The target is a THIF-type NAD/FAD binding fold domain-containing protein from the Terrabacteria group.

Target sequence: MRLKPGVPIVSLPGGAIQLGTAPPLACRLEGLTRQQRNYIHALGRAKTGTKRRRALPQEDYQQIWGLLSEANMVWHGRTRPAGTDQEWWVRQEGSAKGVQARAYLRTRIEGLDPLGAHTAVLLSKAGFLRIDPKDPAPVSDQDVGLFYRSEDVGSPRAQLVRQKISPTTMPFRGPANFAILISSPTADASRALPYMFDGIPHLLVTVLDTSIEVGPLVMPSASPCINCVDIAKQRKDPLWANLKCMLGKTLPQRAESILTFAVGAFIVRQAADLARGRIPDTVGATWTFTTDSPIPTYQHWQVEPRCGCGASLQPSQ

Starting minibinder: MSFTLKIISFKTSNGDMTLEILKRDDGTYDMKVIYKDEIERLDLKDRKELKKALKKYIKIAEEESE

The two are predicted to dock like this:
């Protein structure tokens, strides 16, 4: 047994020791002897290979490790967590498996405008090893900013993105098991259709003129799809279908450059949550990001009975 | 890697209650409860805990329906 990695251990007045920084993931031990305090500090400094079997009575040893276990301070894994993200997740949830799972998610990202390109690079840095960046378009003048440079205009978007991610990622063959679909200024149901048929989770991302909409993440046959959203929007706005059709004929928008970093991070969080078995926040929901607020807004969607997507719901029991 | 999700919705006098349930490969569950624009998350260790959580929230939804 050992302590979770990266937990600070500090001495306080009155013979107390605190492990961790703040509740609820911190604990404070009081009434300790000097020998007990020294033992706990030594646990924080323990290196691999040789563990000293110092030098507490068996009863004290059992008491201290009992307290540490109840406080969720004990690491039970066979190997040390590798790197900052794994250590963070061991502290937060007792396991690095969620971070390790990122390596096996086969992610296709379609649409490599500045947001899509930045998101692909961020995926590669977050430990997603299997990324398929897709976009047949060349870089345009309107793409120039923080990711694409003026020298890149005319070059294939997908080639430039592959160059940026190639040191740490590998192309994959066979089907993606997660897709990110970036479009502008409307969500494109035709690009989602193959993933609906194949039962592949896919995240719709839409770059509007003054906002970016992230979601829904569609779990085919289980959660609201793009058509469920369109039905709900049509109910609220009788002109929605006509508006979407007309907007689809307009030129693509480009996101404000700073906003692409916040939104890119949120997109990668959806993929990371999916990989670790946490329901992503965009399942059945759209999160809208603007420059007017640091906090995105949230719209929840229901499965629509009139939609033919097969995501009908029934009460359990 | 597979993703098994189920969504259950109930209408109440206070709006819709939505339960999202993801089964993990190790037999544990992630459960998300969406009600009154608030989100609650539960990590459930087994099917017994899932049934208990479902019973709790279904009862809340029934009591707040009328």
């Amino acid at each position: 047994m050992r302590l979770k990695p990266g937990v600070p251990i500090v001495s306080l007045p009155g013979g107390a020791i605190q492990l961790g920084t703040a509740p609820p993931l911190a604990c404070r031990l009081e009434g300790l002897t000097r020998q007990q305090r020294n033992y706990i500090h030594a646990l924080g400094r323990a290196k691999t290979g040789t563990k000293r079997r110092r030098a507490l009575p068996q009863e004290d040893y059992q008491q201290i490790w009992g307290l540490l276990s109840e406080a969720n301070m004990v690491w039970h894994g066979r190997t040390r967590p590798a790197g900052t993200d794994q250590e963070w997740w061991v502290r937060q949830e007792g396991s690095a498996k969620g971070v390790q799972a990122r390596a096996y998610l086969r992610t296709r990202i379609e649409g490599l405008d500045p947001l899509g390109a930045h998101t692909a690079v961020l995926l590669s840095k977050a430990g997603f090893l299997r990324i398929d960046p897709k976009d047949p378009a060349p870089v345009s003048d309107q793409d120039v900013g923080l990711f694409y440079r003026s020298e890149d205009v005319g070059s294939p978007r997908a080639q430039l993105v592959r160059q940026k991610i190639s040191p740490t990622t590998m192309p994959f063959r066979g089907p993606a098991n997660f897709a990110i679909l970036i479009s502008s200024p409307t969500a494109d149901a035709s690009r989602a259709l193959p993933y609906m048929f194949d039962g592949i989770p896919h995240l719709l991302v839409t770059v509007l003129d003054t906002s970016i909409e992230v979601g829904p993440l569609v779990m085919p046959s289980a959660s609201p799809c793009i058509n469920c959203v369109d039905i709900a929007k049509q109910r609220k706005d009788p002109l929605w279908a006509n508006l979407k059709c007309m907007l689809g004929k307009t030129l693509p928008q480009r996101a404000e450059s700073i906003l692409t970093f916040a939104v890119g991070a949120f997109i990668v969080r959806q993929a990371a949550d999916l990989a670790r078995g946490r329901i992503p926040d965009t399942v059945g929901a759209t999160w809208t990001f603007t420059t007017d607020s640091p906090i995105p807004t949230y719209q929840h969607w229901q499965v629509e009975p009139r939609c033919g997507c097969g995501a009908s719901l029934q009460p359990s029991q | 890697m597979s993703f098994t999700l189920k969504i259950i919705s109930f209408k109440t006098s206070n709006g819709d209650m939505t339960l999202e349930i993801l089964k993990r490969d190790d037999g544990t569950y992630d459960m998300k409860v969406i009600y009154k624009d608030e989100i609650e998350r539960l990590d459930l260790k087994d099917r017994k805990e899932l049934k208990k959580a479902l019973k709790k929230y279904i009862k809340i939804a029934e009591e707040e329906s009328e």

Every structure and every effect on binding here is a computed prediction, not a measurement.

## Step 1: positions 8 and 41

The binder takes two edits, I to V at position 8 and R to L at position 41. I8 has no lasting target contact. R41 lies against the target's like-charged R278, hydrogen-bonds to the I279 backbone and forms a salt bridge with D281.

The variant is predicted to bind less tightly than the starting sequence, which remains the working design. V8 stays clear of the target, while L41 loses the polar bonds and only grazes R278. The thinner contact at 41 is a plausible cause, though neither edit is tested alone.

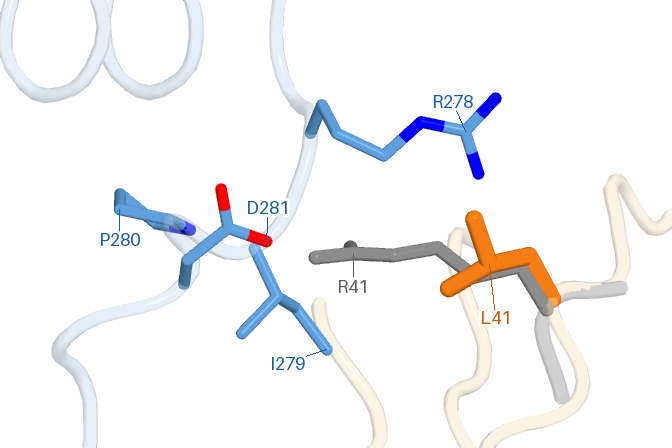
R to L at binder position 41, with the old side chain gray, the new one orange, and target R278, I279, P280 and D281 blue. The close-ups each come from a single predicted structure, whose polar contacts are dashed; a bond that most other predictions lack is treated as absent in the text.

## Step 2: positions 1 and 5

The edits are M to G at position 1 and L to F at position 5. M1 rests on target Y104 and L105, and L5 on M219, A222 and I279.

Engineered into the working design, the pair roughly preserves predicted binding and is not kept. G1 loses touch with the target, while F5 extends to its V283. A loss and a gain may cancel, or both may matter little.

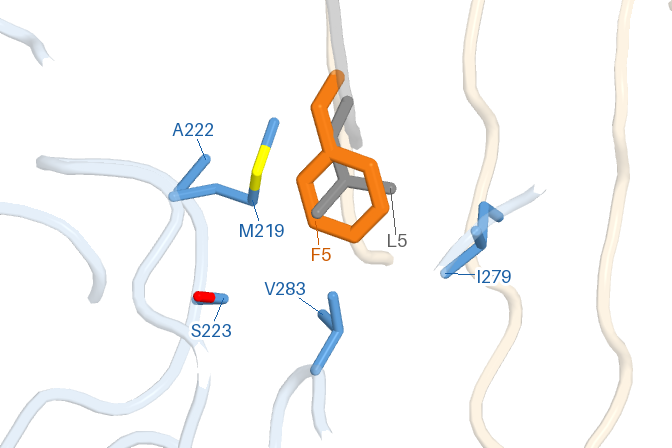
L to F at binder position 5, with target M219, A222, S223, I279 and V283.

## Step 3: position 14

The edit is N to K at position 14, a loop residue with no persistent target contact.

The modeled grip is essentially unchanged, so N14 stays. Lysine finds no partner either, which probably makes its charge irrelevant.

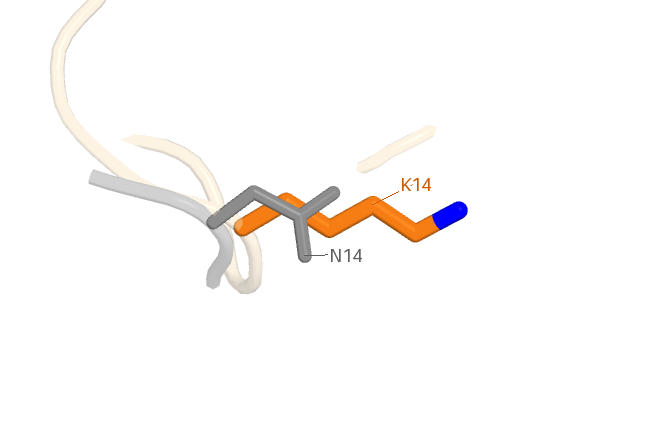
N to K at binder position 14, with no target residue near enough to draw.

## Step 4: position 20

The edit is E to Q at position 20, where the binder's second strand meets target I279.

Predicted affinity goes up, and this variant becomes the working design. Q20 keeps the I279 contact and adds a hydrogen bond to the backbone of target V283. The likely reason is that an amide can donate a hydrogen bond, unlike charged glutamate, and is easier to bury beside a hydrophobic residue.

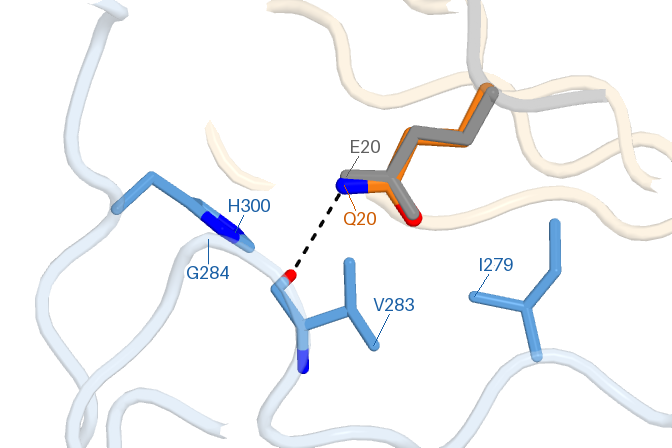
E to Q at binder position 20, with target I279, V283, G284 and H300.

## Step 5: position 7

The edit is I to L at position 7, a first-strand residue touching target S223.

When it is modeled, the complex is about as stable as before, and I7 is retained. L7 holds S223 and also reaches target V303, but that contact apparently adds little.

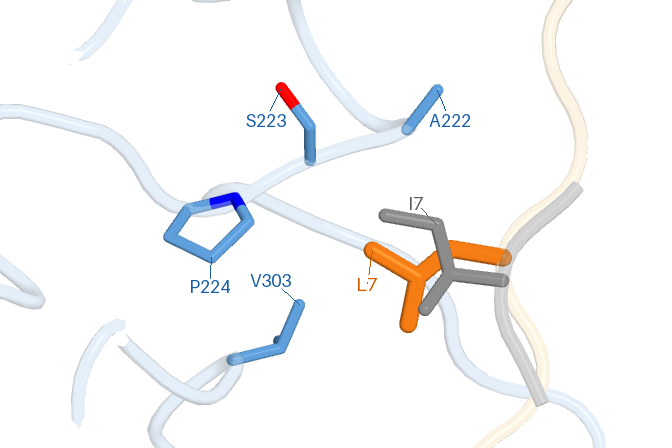
I to L at binder position 7, with target A222, S223, P224 and V303.

## Step 6: positions 24 and 41

The edits are R to Y at position 24 and R to T at position 41. R24 lies along target G277 and hydrogen-bonds to its backbone. R41 engages R278, I279 and D281 in the same target loop.

The variant is expected to bind far more weakly than the working design and is dropped. It cannot be placed reliably on the target, so its contacts are unknown. Removing both arginines may release this loop, but their shares cannot be separated.

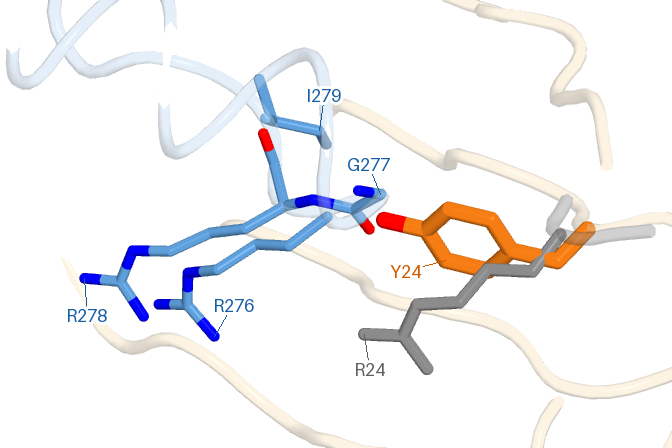
R to Y at binder position 24, overlaid on the earlier design's pose, with target R276, G277, R278 and I279.

## Step 7: position 41

The edit is R to F at position 41, replacing the arginine that meets target R278, I279 and D281.

Introduced into the working design, it leaves predicted binding about level, and R41 stays. F41 lies against R278 without the hydrogen bond or salt bridge, so those appear dispensable. An aromatic ring can pair well with arginine and removes the charge repulsion, which may compensate in a way leucine does not.

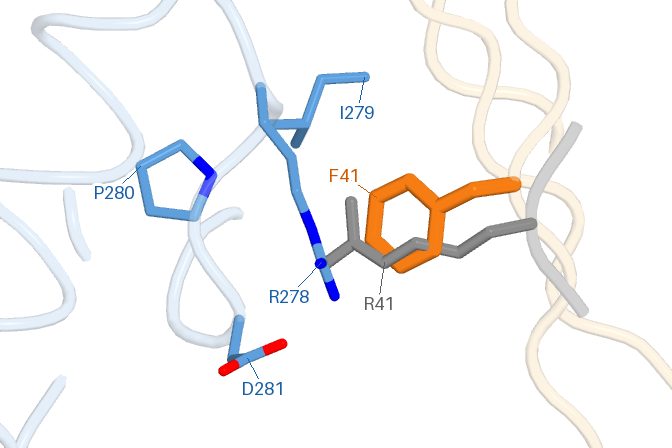
R to F at binder position 41, with target R278, I279, P280 and D281.

## Step 8: position 16

The edit is D to T at position 16, on the second strand. D16 only brushes target Q302.

This makes no real difference to the computed grip and is not carried forward. T16 is just as marginal against Q302, suggesting that removing the charge is not enough to help.

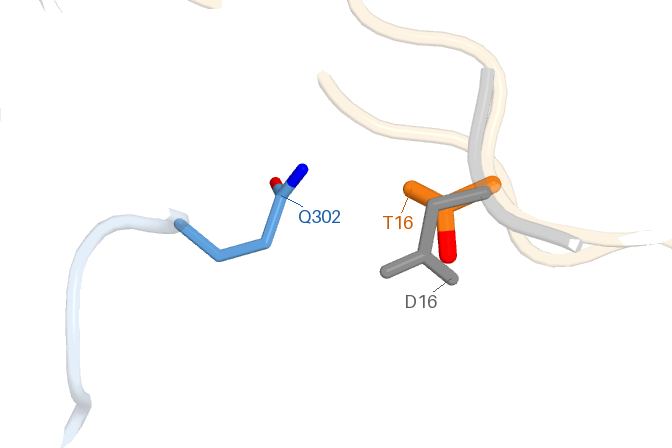
D to T at binder position 16, with target Q302.

## Step 9: position 3

The edit is F to Y at position 3, a loop residue that sits against target P201 and L274 in the working design.

Predicted affinity is flat, so F3 remains. Y3 keeps those contacts and also touches target M219. The shared ring probably does the work, with the hydroxyl merely tolerated.

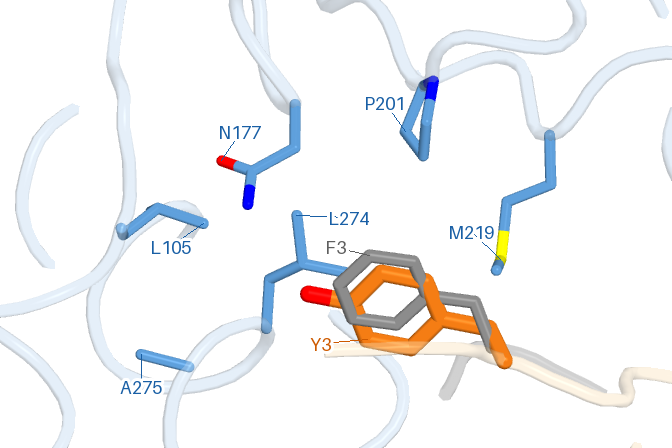
F to Y at binder position 3, with target L105, N177, P201, M219, L274 and A275.

## Step 10: positions 1 and 20

The edits are M to I at position 1 and Q to V at position 20. M1 touches target L105, while Q20 contacts I279 and bonds to the V283 backbone.

In the model the complex is destabilized, and both edits are discarded. I1 still meets L105 and V20 still meets I279, but valine cannot make the hydrogen bond. That loss is the likelier cause, in line with step 4, though I1 may contribute.

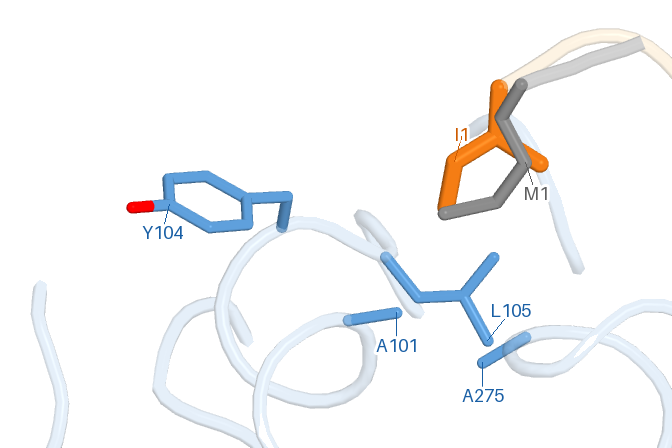
M to I at binder position 1, with target A101, Y104, L105 and A275.

## Step 11: positions 5 and 24

The edits are L to S at position 5 and R to A at position 24. L5 covers target M219, A222 and I279, and R24 bonds to the G277 backbone.

The variant is predicted to bind less well than the working design and is set aside. S5 only skims M219 and A222, A24 hardly reaches G277, and the binder's S9 loses its hydrogen bond to target Q302. Lost hydrophobic burial, lost hydrogen bonds or both could be responsible.

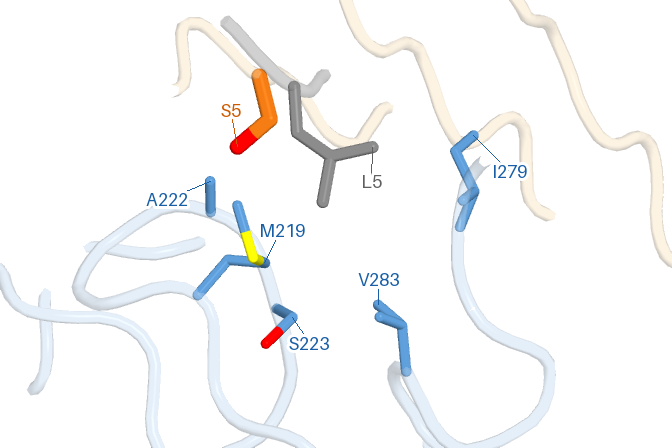
L to S at binder position 5, with target M219, A222, S223, I279 and V283.

## Step 12: position 34

The edit is I to L at position 34, where the binder's third strand rests on target H300.

Built into the working design, it maintains predicted binding, and I34 stays. L34 makes the same contact, so either shape seems to suit the histidine ring.

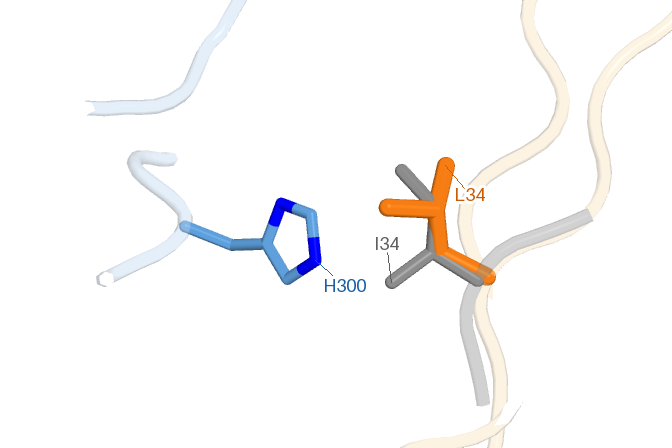
I to L at binder position 34, with target H300.

## Step 13: positions 5 and 16

The edits are L to M at position 5 and D to I at position 16. L5 contacts target M219, A222 and I279, while D16 is at the fringe of Q302.

Grafting on the pair improves the predicted grip, making this the working design. M5 keeps leucine's partners and adds target V283, I16 settles against Q302, and the binder's K32 now touches I279. Flexible methionine may fit the hydrophobic patch better, and isoleucine may cover more of Q302, but neither edit can be credited alone.

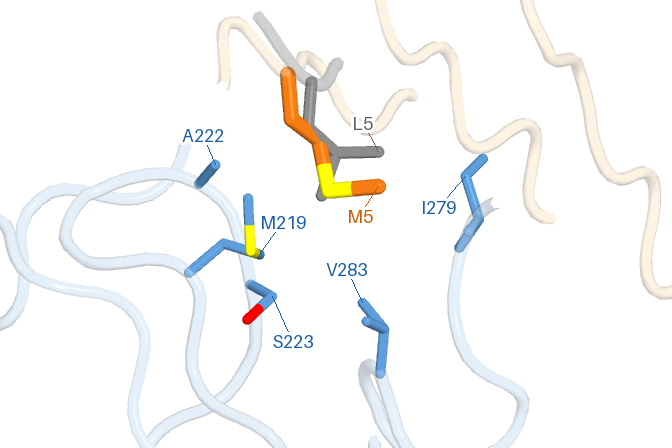
L to M at binder position 5, with target M219, A222, S223, I279 and V283.

## Step 14: positions 16 and 21

The edits are I to M at position 16 and I to Y at position 21, both on the second strand. I16 lies against target Q302, and I21 just grazes I279.

Computed affinity goes down, so both isoleucines stay. The new residues make much the same contacts, which leaves the drop largely unexplained. Elsewhere, the binder's F3 and D30 lose packing against target M219 and I279 respectively, perhaps reflecting a small shift.

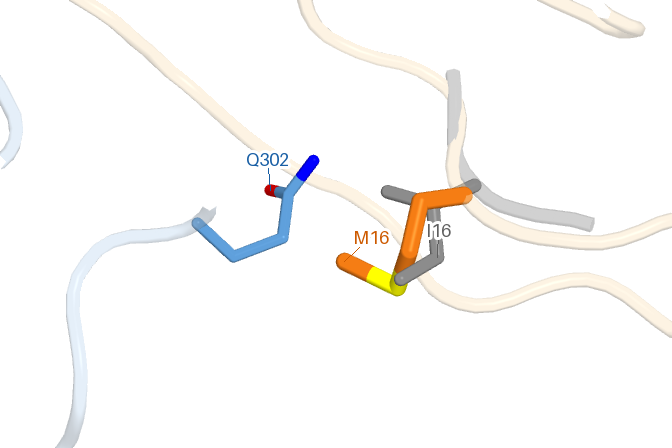
I to M at binder position 16, with target Q302.

## Step 15: position 37

The edit is D to G at position 37, a loop residue in only faint contact with target Y298.

The modeled complex is essentially unaffected, and D37 is kept. G37 is equally peripheral, so the side chain probably contributes little.

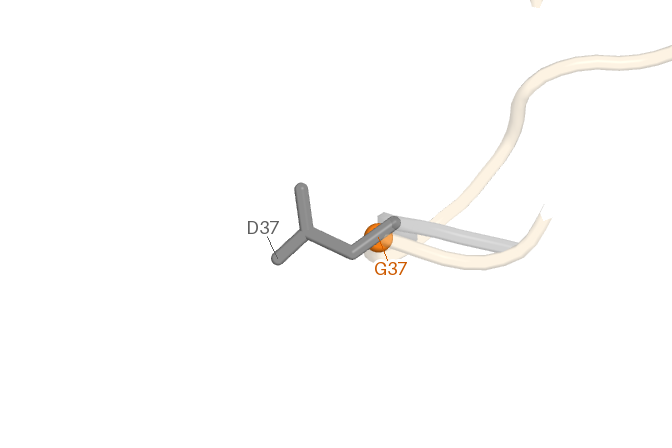
D to G at binder position 37, with no target residue near enough to draw.

## Step 16: positions 3 and 9

The edits are F to I at position 3 and S to N at position 9. F3 now contacts target L105, P201, M219 and L274, and S9 hydrogen-bonds to Q302.

The variant is predicted to bind more weakly than the working design and is not adopted. I3 retains only M219 and L274, N9 merely brushes Q302 and Q314, and the binder's M1 leaves target Y104. The missing ring, the missing hydrogen bond or both may explain it.

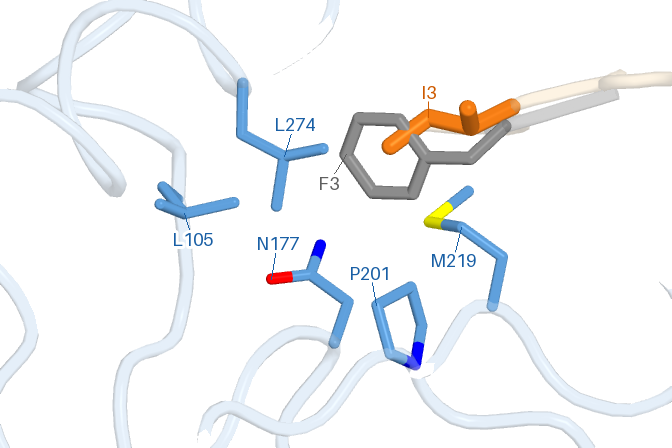
F to I at binder position 3, with target L105, N177, P201, M219 and L274.

## The final design

The best design comes from step 13 and carries L to M at position 5, D to I at position 16 and E to Q at position 20. It is predicted to bind far better than the start, through a confidently modeled interface.

Final sequence: MSFTMKIISFKTSNGIMTLQILKRDDGTYDMKVIYKDEIERLDLKDRKELKKALKKYIKIAEEESE

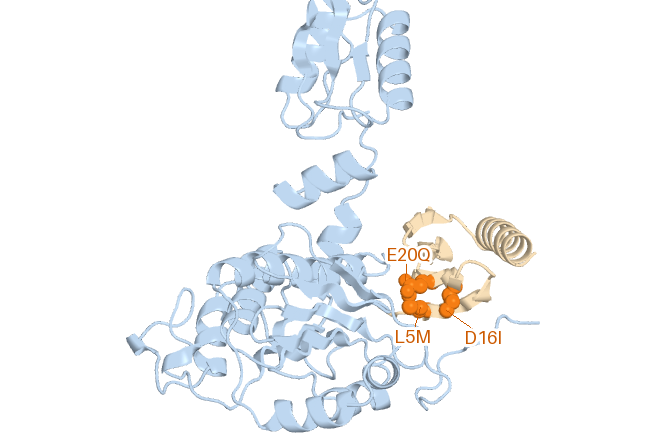
The final complex, with the target pale blue, the binder pale orange and the changed side chains as orange spheres.

## What the target wants

The predictions favor hydrophobic cover for the target's L105, P201, M219, A222, L274 and I279, with an aromatic ring at binder position 3 and a sizable nonpolar residue such as methionine at 5. The clearest single preference is glutamine at binder position 20, bonding to the target's V283 backbone.

Along the target loop from G277 to D281, they favor keeping the binder's R24, L22 and D30, though these are not tested singly, with arginine or phenylalanine at 41. Target Q302 is met by the binder's hydrogen-bonding S9 and T18 and by I16. Binder positions 7 and 34 accept isoleucine or leucine, and 14 and 37 appear tolerant.

The predictions argue against a charged glutamate at binder position 20 and, from paired edits, against shrinking the side chains at 3 or 5 or giving up the hydrogen bonds at 9, 20 or 24. Replacing both R24 and R41 brings the largest predicted loss.